Interviewer: How does a small protein grip both an extended strand, with backbone groups that need hydrogen bonds, and a partly greasy helical surface? That is the problem at this site on ribosomal RNA small subunit methyltransferase A, from the Terrabacteria group.

The target sequence is: MDSAVIQLLPRVLPNNVSNPAFLSTLISWGFANRRKMLRNNLKNCLDSDRLSQILTQLEINPLARAEDLSLSQWIDLAEKLGQLPKF

The starting minibinder, of 91 residues, is: DITQEVSAKDGTLYAKFKVPDGVEIDVVVERLSDKAEYLITVTLKNMKGATAEANYLSDDILAVEIFDKDGKPAYTVLVDMEKDRAFLGRQ

A model of the two together, with the target as the first chain:
């Protein structure tokens, strides 16, 4: 039964996130109910069919839950959603 | 289901995650100054050979990526030091 301890100083990514507050809010919404699909947790901001199309465009499983997204996928999603006109 | 406990005290956030497969991930994020400078300590149980990296997504939002012994992404911990929240994603 092994444990490991790793200490890290965070690095600044080469390309900063353009809207960190939106990214944080988006992640909080996505994790609101861990058992629900991401598109269902985000229904208050975007129609589920439109979110499924956007997820597919980003090569993300449209049935994914928040926990299934990689860091790069979260960043890509936040950038794409931030570009959409209001609805 | 993943269980989690997240708390904060005196500028330090403590997050503990227990994964059903027996992996345990403890993340402690300590503020080093009045600025957004942090030290992250990751304790991994039952995940031999794992490595980790940390990045700022913003001043107050951190990402910790955890890789298995083969270098493949296994987990991501997202930490919001402004709202004192943390979330565990599985790859």
């Amino acid at each position: 039964m092994d444990s490991a301890v790793i200490q890290l100083l965070p690095r600044v990514l080469p390309n900063n996130v353009s809207n960190p507050a939106f990214l944080s809010t988006l992640i909080s919404w996505g994790f609101a109910n861990r058992r629900k699909m991401l598109r269902n947790n985000l229904k208050n901001c975007l129609d589920s069919d439109r979110l499924s199309q956007i997820l597919t465009q980003l090569e993300i499983n449209p049935l994914a839950r928040a926990e299934d997204l990689s860091l790069s996928q979260w960043i890509d999603l936040a950038e794409k959603l931030g570009q959409l006109p209001k609805f | 289901d993943i269980t989690q406990e997240v708390s904060a005290k005196d500028g330090t956030l403590y997050a503990k995650f227990k994964v059903p497969d027996g992996v345990e991930i403890d993340v402690v994020v300590e503020r080093l100054s009045d600025k957004a400078e942090y030290l992250i300590t990751v304790t991994l149980k039952n995940m031999k050979g794992a490595t980790a990296e940390a990045n700022y997504l913003s001043d107050d939002i951190l990402a910790v990526e955890i890789f298995d012994k083969d270098g493949k992404p296994a987990y991501t911990v997202l930490v919001d030091m402004e709202k004192d929240r943390a979330f565990l994603g599985r790859q």

Designer: It pairs a strand with the target's D2 to L8 stretch and lays its sheet against the target's P10 loop and nearby helices. All structures and binding effects here are model predictions, and experiments might show something different.

Interviewer: The first step is A54L/L78D in the binder. What happens?

Designer: A54 sits against target L8 and P10, and L78 against target I27. Computed binding goes down sharply, and no reliable complex emerges. Leucine may crowd a tight spot, or aspartate may bury a charge on a nonpolar surface. The start remains the running best.

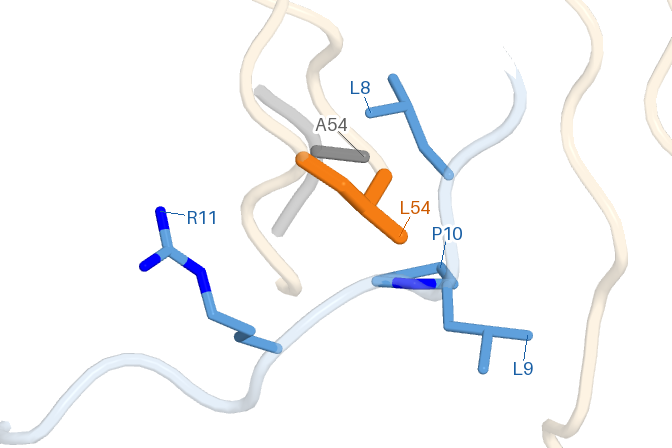
A54L, laid onto the earlier pose near target L8, L9, P10 and R11, with the old side chain gray, the new one orange and target residues blue. Here and below, any dashes link polar atoms that lie close in one sampled model; the text goes by what most predictions agree on, which may be fewer bonds.

Interviewer: What about I40M/N55Y?

Designer: I40 pairs its backbone with target L8 and touches target P10, while N55 meets target L13. Predicted affinity is essentially unchanged, so neither replacement stays. Methionine keeps the same contacts, and tyrosine also reaches target R11, without evident benefit.

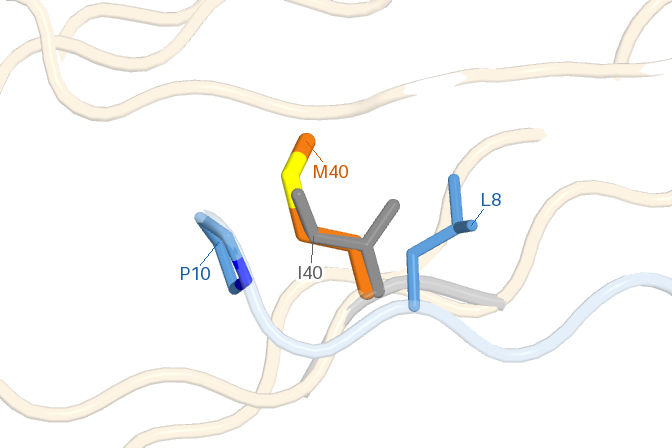
I40M beside target L8 and P10.

Interviewer: And A63R/F87Y?

Designer: A63 touches target L71, and F87 lies on target I27 and F31. Computed binding goes up, making this the running best. R63 still meets L71, and Y87 adds target S28. Arginine's long stem may cover the leucine, and tyrosine may suit the polar edge of a greasy patch, but their effects cannot be separated.

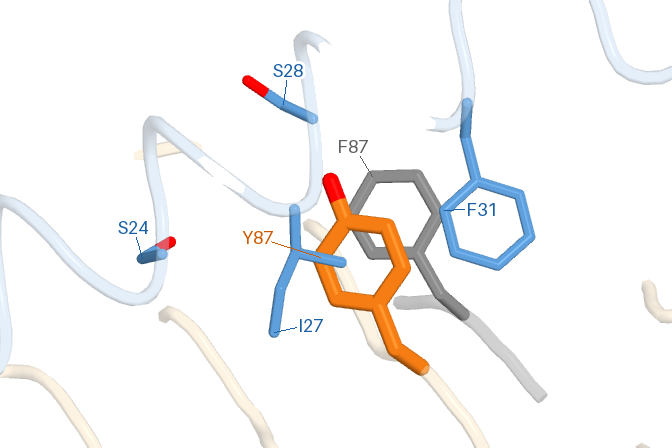
F87Y among target S24, I27, S28 and F31.

Interviewer: How does V64L/L78V fare on that design?

Designer: V64 grazes target L8, and L78 now rests on target L23. Predicted affinity decreases, and the pair is dropped. L64 still only grazes L8, but the binder shifts, putting V78 against target F31 and E67. The altered side chain sizes perhaps change how the sheet seats on the helices.

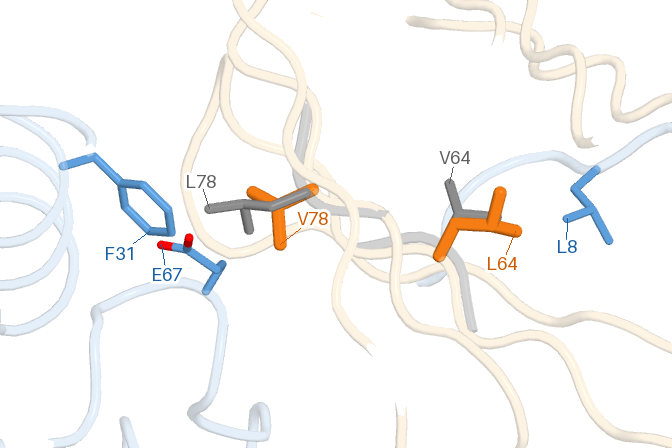
V64L/L78V with target L8, F31 and E67, the old binder laid onto the new pose.

Interviewer: What does Y56D/I61S do?

Designer: Y56 covers target P10, R11 and V12, with a backbone hydrogen bond to R11, and I61 touches target P20. There is a large decrease in predicted affinity, with no dependable pose. Both replacements remove nonpolar surface from a target proline, which probably costs more than an aspartate near R11 could repay.

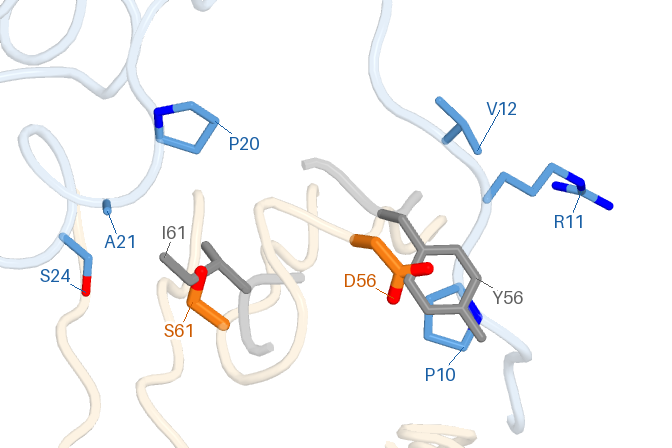
Y56D/I61S with target P10, R11, V12, P20, A21 and S24.

Interviewer: Suppose the step is V42F/Y87F?

Designer: V42 pairs its backbone with target I6, and Y87 contacts target I27, S28 and F31. Computed binding holds about level, so the running best keeps V42 and Y87. F42 adds contact with target L8, and F87 retains the tyrosine's partners. The ring may matter more than its hydroxyl, although F42 could mask a loss.

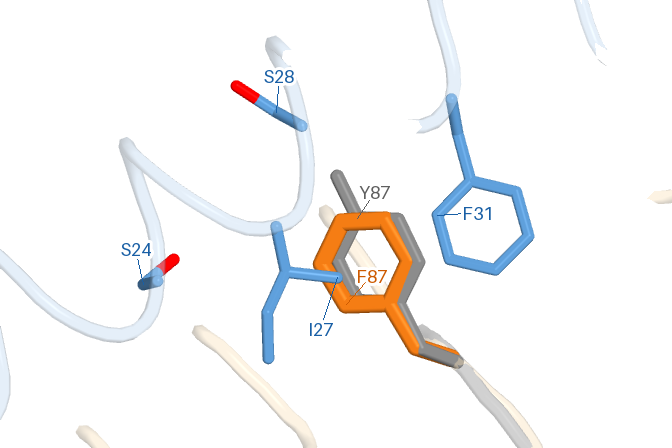
Y87F against target S24, I27, S28 and F31.

Interviewer: What comes of Y38H/L57M?

Designer: Y38 leans on target P10, while L57 fits against target N15, V17 and P20. This time computed binding goes down. H38 only skims target L8 to P10, and M57 loses N15. Looser packing at either position could be responsible.

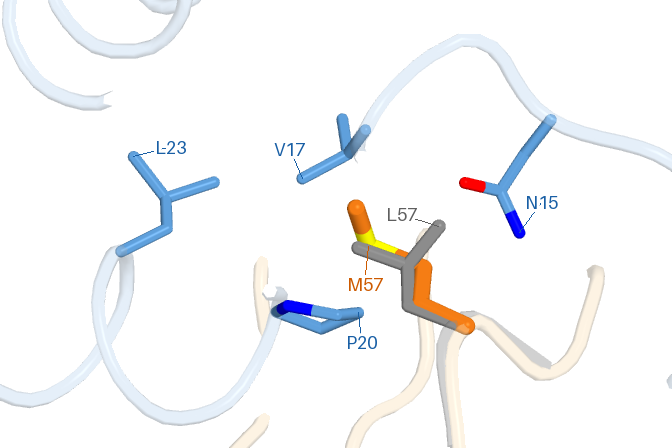
L57M near target N15, V17, P20 and L23.

Interviewer: And M47L/R90K?

Designer: M47 brushes target D2, and R90 brushes target S70 and L71. Predicted affinity hardly moves, and neither is kept. L47 has no persistent contact, and K90 just reaches S70. These are conservative replacements at the rim, where little seems to be at stake.

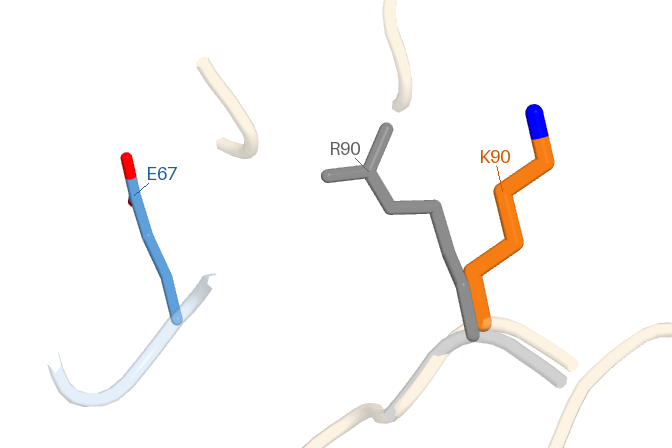
R90K with target E67.

Interviewer: How about I40H/L62Y?

Designer: Both original side chains press on target P10, and I40 also pairs with the backbone of target L8. Predicted affinity decreases steeply, leaving no trustworthy arrangement to inspect. Rigid rings bearing polar groups may fit poorly where aliphatic side chains enclose the proline.

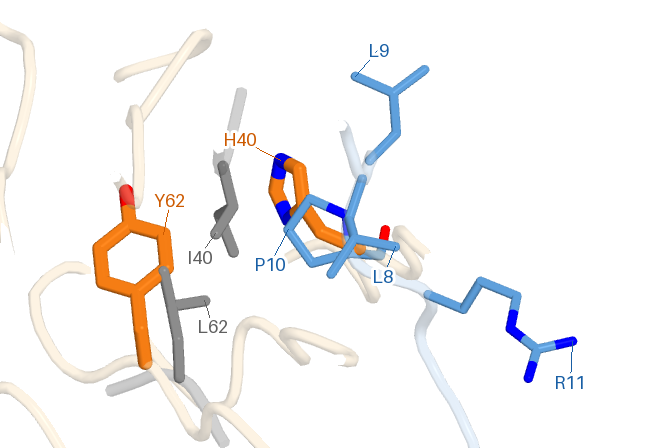
I40H/L62Y, laid onto the earlier pose beside target L8, L9, P10 and R11.

Interviewer: What follows from Y38F/L39F?

Designer: Y38 contacts target P10, and L39 lies along target Q7. Computed binding stays much the same, as does the running best. Both phenylalanines keep those partners, while binder I40 gains packing with target L8 and binder T41 loses its hydrogen bond to Q7. The hydroxyl of Y38 appears dispensable.

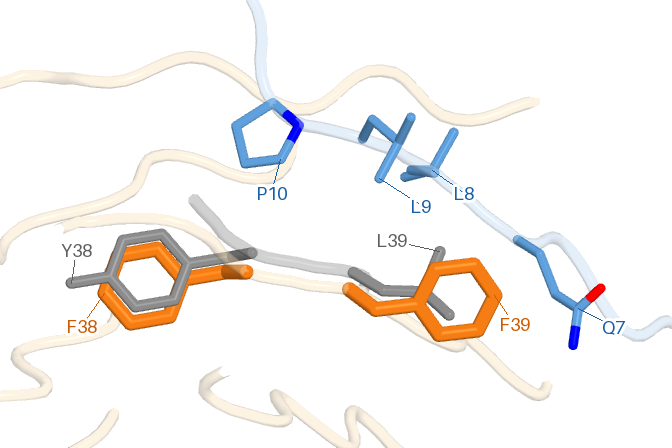
Y38F/L39F along target Q7, L8, L9 and P10.

Interviewer: What is the effect of V42P/A52M?

Designer: Both positions meet target I6, V42 through its backbone and A52 through packing. Computed binding goes far down, and the model cannot place the binder with confidence. Proline lacks the amide hydrogen used in strand pairing, so it may break that seam. Methionine could also overfill the alanine's space.

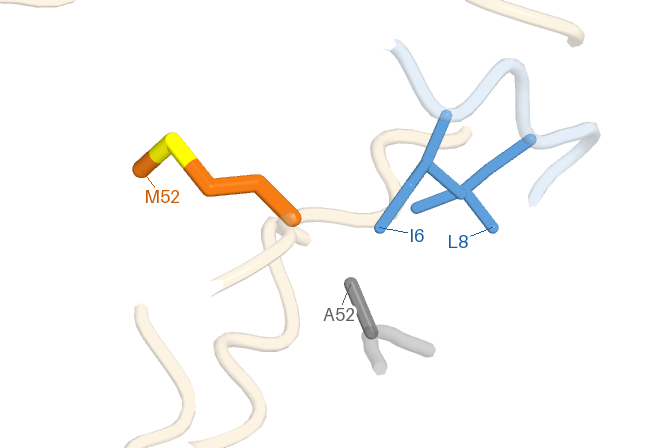
A52M, laid onto the earlier pose near target I6 and L8.

Interviewer: And D1S/L88M?

Designer: Binder D1 sits close to target E67, another negative charge, while L88 makes no lasting target contact. Predicted affinity increases, and both replacements enter the running best. S1 only brushes E67, M88 stays off the target, and binder R85 gains a hydrogen bond to target S28. Relief of repulsion is plausible, though an indirect effect of M88 remains possible.

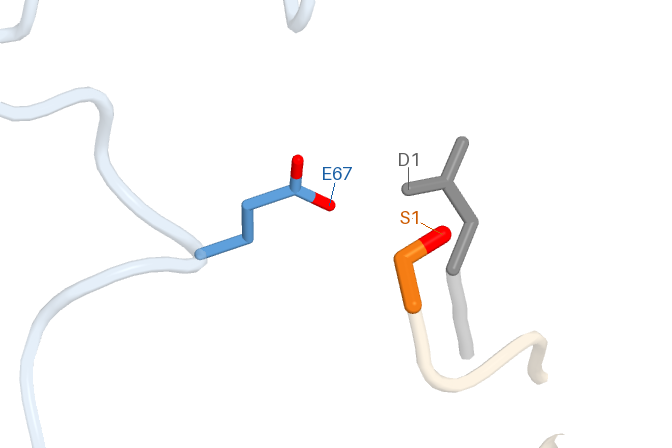
D1S beside target E67.

Interviewer: Where does L62R/Y87F lead?

Designer: L62 rests on target P10, and Y87 on target I27, S28 and F31. Computed binding goes down heavily, with no credible pose. Since Y87F is tolerated alongside V42F, suspicion falls on arginine, which would push bulk and charge into the nonpolar cluster around P10.

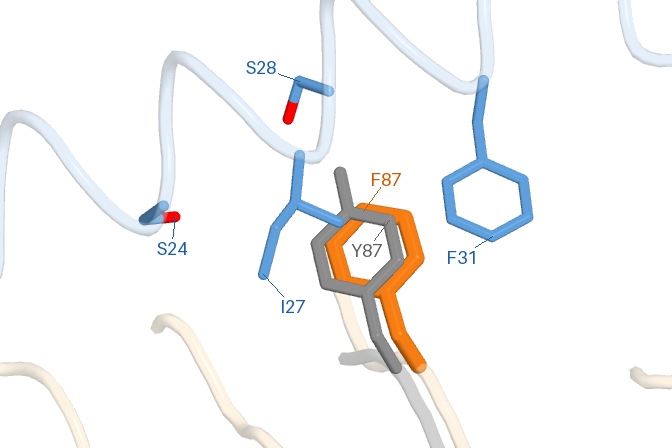
Y87F with target S24, I27, S28 and F31.

Interviewer: What about F67Y/T76S?

Designer: Binder F67 has no stable contact with the target, and T76 touches target L71. Computed binding goes up, so this becomes the running best. Y67 remains away from the interface, and S76 still meets L71. Elsewhere, binder L44 gains target I6 and binder L78 gains target S24. The contacts at the replaced positions do not explain the improvement.

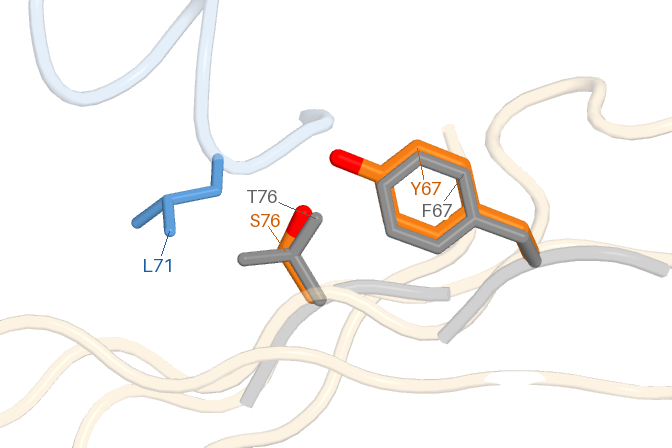
F67Y/T76S with target L71.

Interviewer: How does A54W/L57I compare?

Designer: A54 nestles against target L8 and P10 and pairs with the backbone of target R11. L57 contacts target N15, V17 and P20. Predicted affinity decreases greatly. W54 adds a hydrogen bond to the L8 backbone and contact with target L9, and I57 bonds to N15 through its own backbone. Yet binder Y38 and I40 lose P10, and binder T41 loses its bond to target Q7. Bulk at position 54 may displace its neighbours, which would also fit the A54L step, though neither replacement is tested alone.

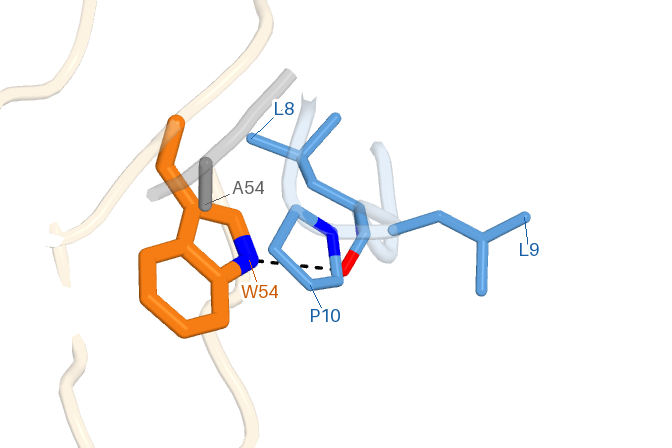
A54W against target L8, L9 and P10.

Interviewer: And S1T/Q91L?

Designer: S1 lightly touches target E67, and Q91 skims target S70, L71 and S72. Computed binding goes down by a wide margin. T1 still grazes E67, L91 has no consistent partner, and binder Y38 and L44 lose target P10 and I6, respectively. Such faint local changes leave the size of the loss unexplained.

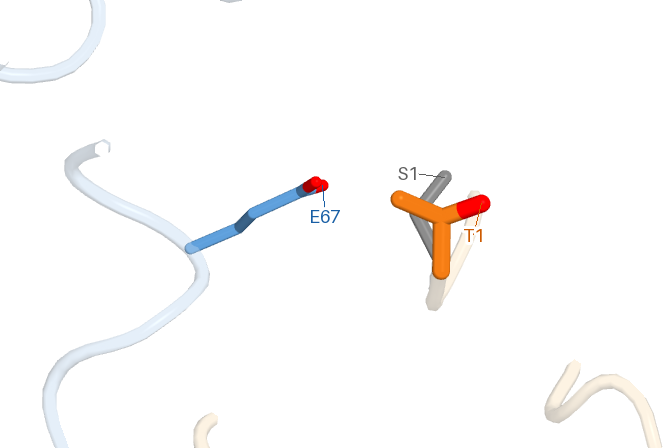
S1T near target E67.

Interviewer: Which design is best overall?

Designer: The one carrying D1S/A63R/F67Y/T76S/F87Y/L88M. Its predicted affinity is far above that of the start, and its interface is modelled with confidence.

Its sequence is: SITQEVSAKDGTLYAKFKVPDGVEIDVVVERLSDKAEYLITVTLKNMKGATAEANYLSDDILRVEIYDKDGKPAYSVLVDMEKDRAYMGRQ

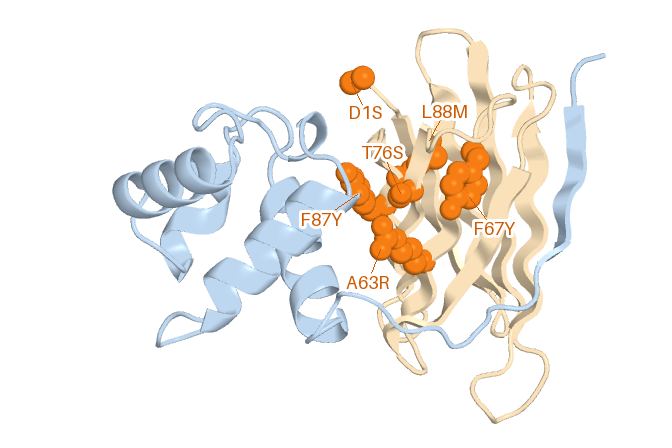
The whole final complex, with the target pale blue, the binder pale orange and side chains that differ from the start as orange spheres.

Interviewer: So what does this target want from a binder?

Designer: The predictions favor an unbroken backbone seam, with binder I40, V42, L44 and N46 pairing with target L8, I6, A4 and D2. Around target P10, they favor aromatic rings at binder positions 38 and 56, nonpolar chains at 40 and 62, and a small residue at 54.

On the helical side, binder L57 and I61 cover target P20, binder L78 meets target L23, and a ring at binder position 87 covers target I27 and F31. Binder D80 and R85 hydrogen bond to target S24 and S28, while binder R63 and S76 contact target L71.

Since the replacements come in pairs, the cautions are inferences. The predictions favor keeping proline out of the pairing strand, bulk away from binder position 54, charged or polar groups off the nonpolar contacts, and negative charge away from target E67.